A tryptophan sits at one edge of this site on a bacterial nitroreductase domain-containing protein. Beside it runs a largely helical surface rich in methionine and phenylalanine, bordered by charged side chains. The starting binder was a 67-residue minibinder with three helices. All structures and outcomes here were predicted by a model, and none has been tested in the laboratory.

Target sequence: MSLAELIRGRRTIRSFNQTPVARELVAELLQQAAGLYPSAEDAVWRCIYAGTPESRGRLADYMMEHMTGSRLGKWMPGKMIELFKKRFTGIPGHVVVIAGTGPDRQASDRNYAAVCSILQNFQLLGWERQLGMLWDTEPMMQSEDFYERLGIRENERFVGVLHLGYYNKAPRGRARTSAEKKWTVYAGS

Starting binder: MTDKERVMKNFETLRELILEILADPDNEDKAYRVMYGSHRVVEIARKLGMPEVFKAFDKLKKEAESD

A model of the two together, with the target as the first chain:
């Protein structure tokens, strides 16, 4: 399979089956994605992995504590909250990704972009092994309470949670926007 | 359609989905869509000053939990 075929073929997976995911495979793919030598030394980041039923449940509880204390949690039917938690806990693995911040916005954005690049590689390497992923950055997860439970420090920023697992069916591909619509060439005078 | 009318239309769509999921729990995959969509509707309603949206969600919760 060519690189272009891998990239073109990768899909975000939102429905995972119950096949267990080996923690060691996840660690291996993260190490490969980071390119452990030179590029890994430049990026400042860390991950928290929740791959056991107990740790997945704890992560779900941290998310639900914020939601139950928010306006949404106050008036959402309890059964809906239970179904959301059940689905979150049922996903075989969660990789919480945290990036370091720098002394200014430019340094912080540079590091964040490096981390996002590593995560894109991680998704492609996983896809090559039939491991599907969803990179979740929804605003509902972006709260001080959740960050505090995760131990996110003042010099760190939440990047997202990568949900991962094996899948039975991949969604169809979609047409992509041409790069020509995103490009402006500055002409000389 | 005004922004407030759009918010109310989005609420009614979410209300129907919530009731559908509660009637058939095997639809748990849709729970993510409903939770994220409801969060978005609540945030927009807060910015637009629409307390009727919060009252409508509260009524929905009471109806769902009394059955």

The first design made the edits E28Q/Y32D in the binder's second helix, where E28 formed a salt bridge with target K86 and Y32 lay against target F84, R87 and F88. Predicted affinity was essentially unchanged. Q28 only grazed target R87, while D32 paired with target R14 and R87, so new salt bridges may have offset the lost contacts.

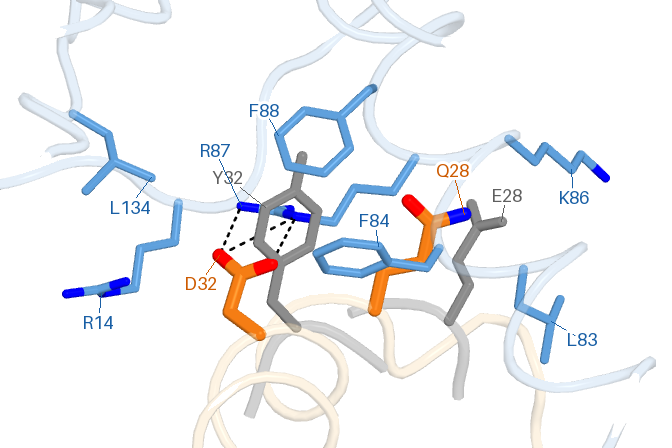
E28Q/Y32D near target R14, K86 and R87, with old side chains gray, new ones orange and target residues blue. Dashes in these pictures mark polar contacts in a single prediction; the description keeps to bonds found in a majority of the models.

F57R, again made on the starting binder, replaced a third-helix ring that rested on target W75. Computed binding went down sharply. The model could not place the binder reliably, but a charged side chain is probably a poor cover for this tryptophan.

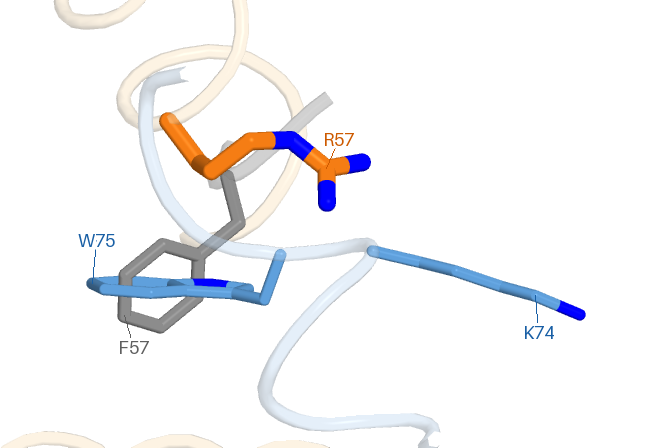
F57R beside target K74 and W75.

E28W/V42M changed the partner of target K86 and a second-helix valine touching target W75. The pair was predicted to impair binding severely. No dependable pose emerged, so neither larger side chain could be singled out.

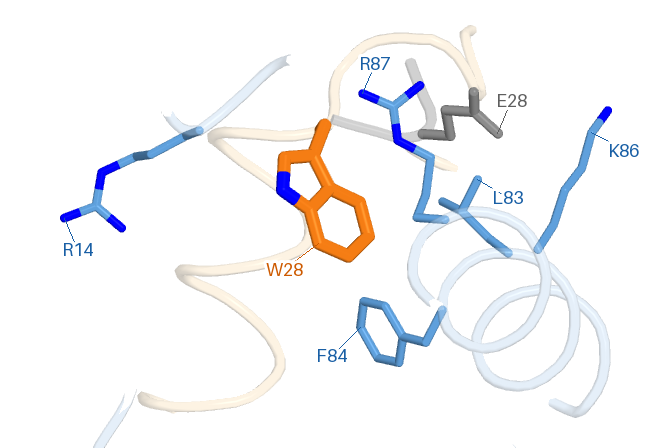
E28W near target L83, K86 and R87.

L22A shortened a first-helix leucine that touched target K79 and M80. Predicted affinity fell. A22 made no lasting contact, and binder I18 lost target M76, suggesting that alanine left this edge underfilled.

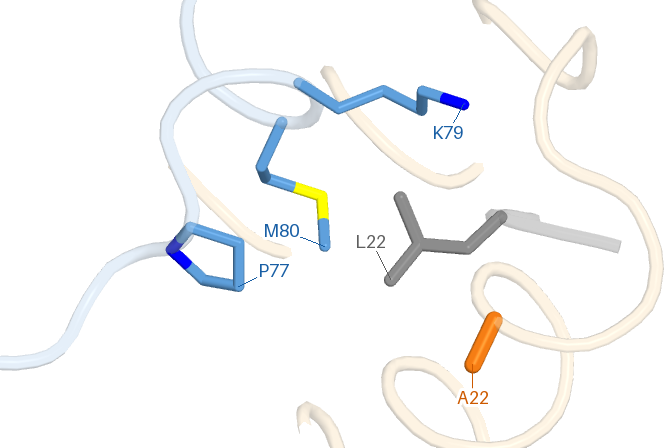
L22A beside target P77, K79 and M80.

Y36D altered a second-helix tyrosine that met target F84, D136, E138 and M140 and hydrogen-bonded to D136. It was predicted to diminish binding. The pose was uncertain, though trading a ring for a negative charge beside two acidic residues was a plausible cause.

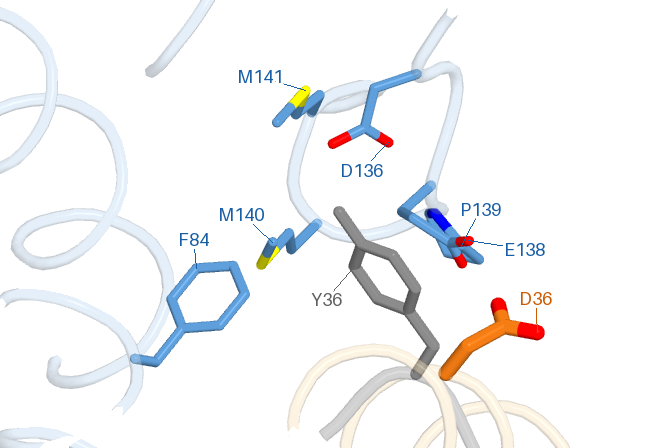
Y36D near target F84, D136, E138 and M140.

I18T/E28D combined an edit in the first helix, where I18 touched target M76 and M80, with another at the salt bridge to target K86. Computed binding held steady. T18 kept only M80, and D28 paired with target R87 instead, so both positions appeared to have some latitude.

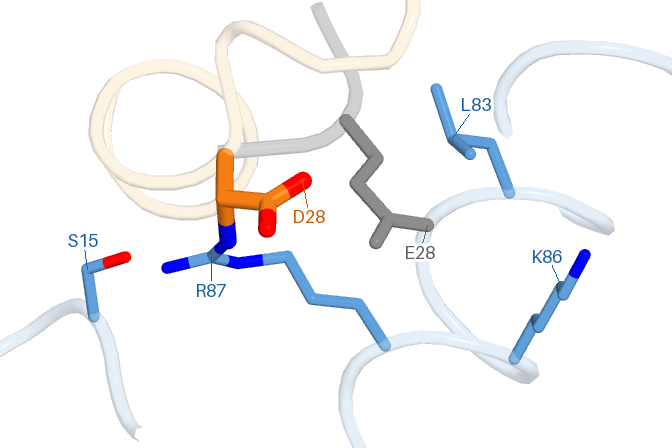
E28D near target K86 and R87.

In H39F/E65R, the second-helix histidine had touched target L72, P139 and M140, and the third-helix glutamate had hydrogen-bonded to the backbone of target G78. Predicted affinity stayed about level. F39 gained target H66 and M67 but lost P139, while R65 and binder L22 lost their hold on the target. Gains and losses may have cancelled, and the starting binder remained the best design so far.

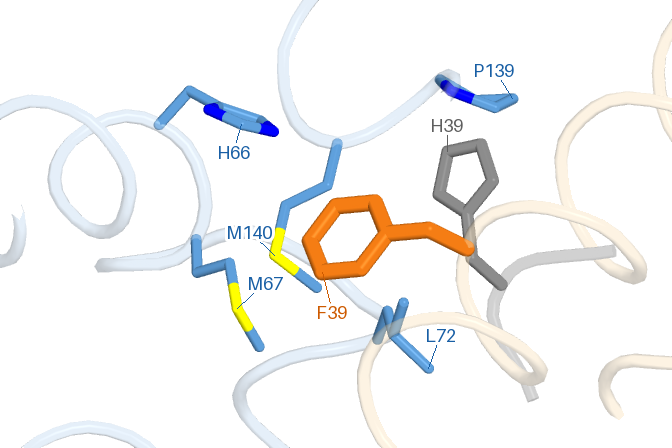
H39F among target H66, M67, L72, P139 and M140.

Y36F removed only the hydroxyl that bonded to target D136. This edit was predicted to boost binding and was carried forward. F36 kept the ring's contacts, and binder Y32 now hydrogen-bonded to target D136 and H163. The position seemed to need the ring, with the hydroxyl perhaps costing more to bury than its bond repaid.

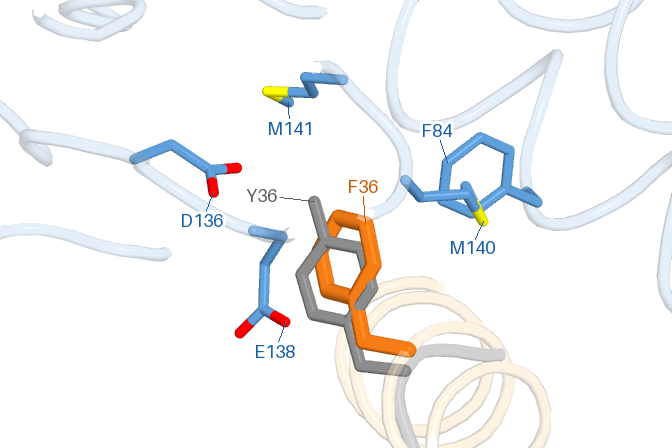
Y36F beside target F84, D136, E138 and M140.

F36Y/E65R restored that hydroxyl to the ring against target F84 and M140, and replaced the glutamate bonded to target G78. Predicted affinity fell steeply from the best design so far. Y36 regained its bond to target D136, and R65 found no stable partner. Undoing Y36F probably contributed, but the edits' shares could not be separated.

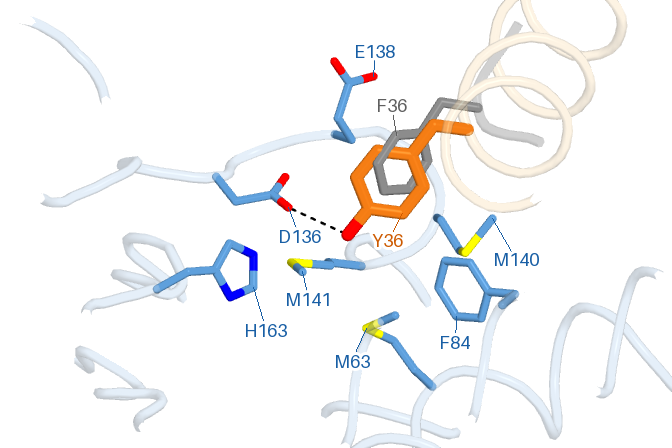
F36Y near target F84, D136, M140 and H163.

K61Y replaced a third-helix lysine that lay along target W75, M76 and P77 and hydrogen-bonded to the backbone of target K74. Computed binding went down. Y61 kept W75 and M76 but lost the bond, and binder I18 and I21 came away from target M80. The rigid ring may have shifted the binder where the flexible lysine had fitted.

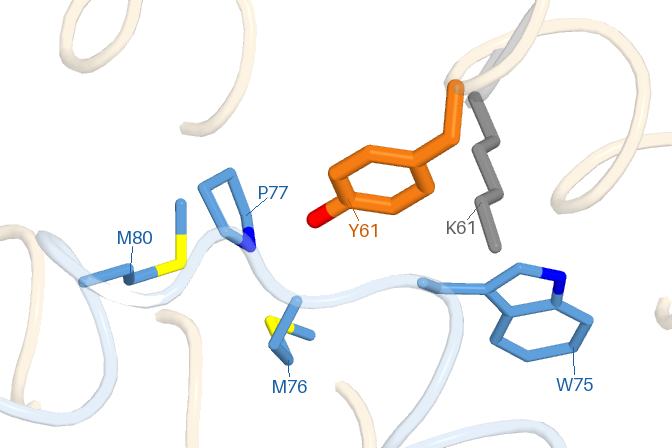
K61Y near target W75, M76, P77 and M80, with the old binder overlaid on the new pose.

Y32R changed the tyrosine that touched target F84, R87 and F88 and bonded to target D136 and H163. It was predicted to diminish binding greatly. R32 formed a salt bridge with D136 and touched F84 and target L134, but left R87 and F88. Since aspartate had been tolerated here alongside E28Q, positive charge near the target's arginines may have been the problem.

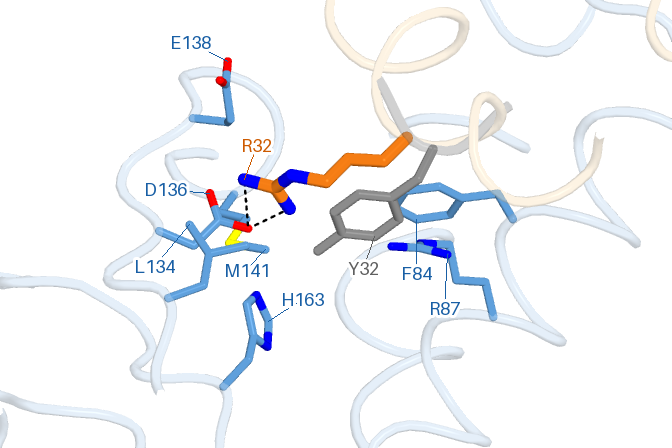
Y32R among target F84, R87, L134 and D136.

H39Y returned to the histidine against target L72, P139 and M140. Predicted affinity rose, making this the best design so far, now with Y36F/H39Y. Y39 exchanged L72 for target M67 and, unlike the earlier phenylalanine, kept P139. Binder F36 also reached target M141, and binder A31 met target M80. A snugger fit against the methionines likely outweighed the loss of binder Y32's hydrogen bonds.

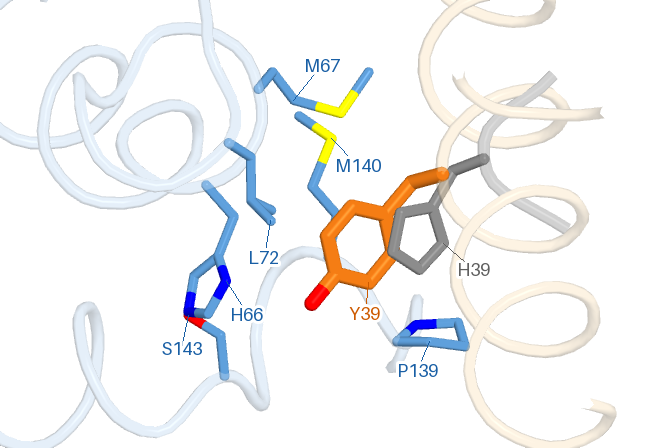
H39Y among target M67, L72, P139 and M140.

M35I edited a second-helix methionine nestled among target M76, M80, I81 and F84. Computed binding dropped a long way. I35 lost I81 but added target M67 and M140, while binder K61 and A64 slipped off target P77. Its own contacts did not explain so large a drop; a shorter, branched side chain may have seated the helix less well.

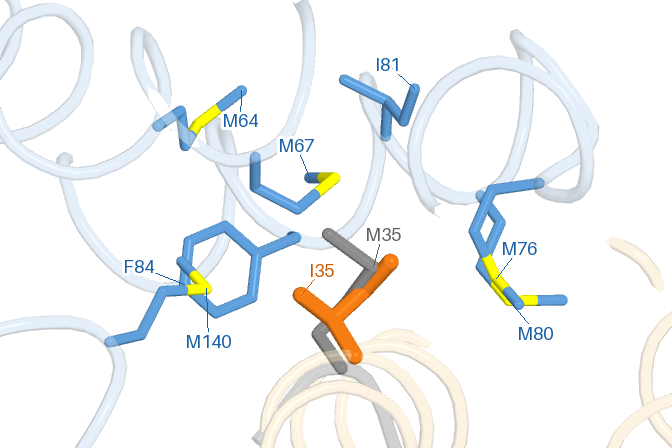
M35I among target M67, M76, M80, I81 and F84.

F11Y/F54I changed phenylalanines in the first and third helices, neither of which touched the target consistently. The pair was predicted to improve binding, and both edits were kept. Y11 stayed out of the interface, I54 reached target W75, and binder Y39 gained target H66. Extra cover for the tryptophan may have helped, though neither edit was tried alone.

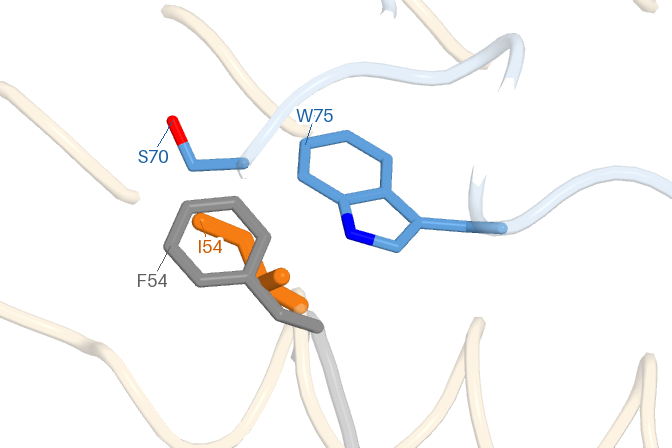
F54I near target S70 and W75.

V34T/F36G altered a second-helix valine on target M80 and the ring against target F84, E138, M140 and M141. Predicted affinity plunged. T34 still touched M80, but G36 merely brushed the target, and binder Y39 lost target H66 and P139. Removing the ring and putting glycine in a helix was a likely cause, although V34T may have contributed.

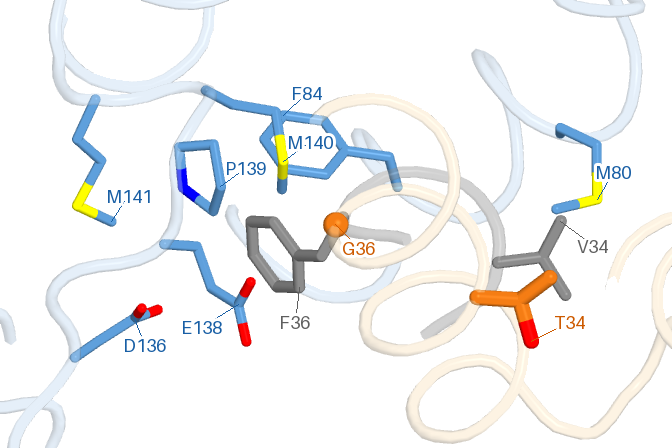
V34T/F36G near target M80, F84, E138 and M140.

The best design overall carried F11Y/Y36F/H39Y/F54I. Its predicted affinity was far above the starting binder's, and its interface was modelled with confidence.

Final binder: MTDKERVMKNYETLRELILEILADPDNEDKAYRVMFGSYRVVEIARKLGMPEVIKAFDKLKKEAESD

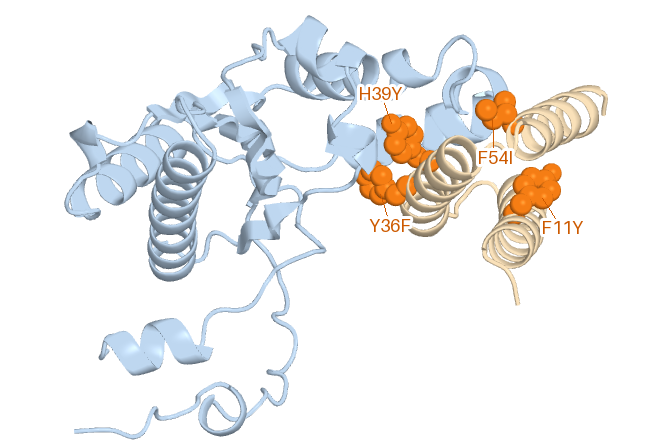
The final complex, with the target pale blue, the binder pale orange and the side chains that differ from the start as orange spheres.

The predictions favor a binder whose second helix lays nonpolar side chains into the target's methionine-rich surface: a flexible methionine at 35, phenylalanine at 36 against target F84, M140 and M141, and tyrosine at 39 against target P139 and M140. Around target W75 they favor phenylalanine at binder position 57, lysine at 61 and possibly isoleucine at 54, with leucine at 22 filling the edge near target K79. Binder positions 18 and 28 appear more forgiving. They disfavor arginine at 32 or 57, isoleucine at 35, tyrosine at 61, alanine at 22 and losing the ring at 36. Keeping the nonpolar fit appears to matter more than adding a hydrogen bond or salt bridge to target D136.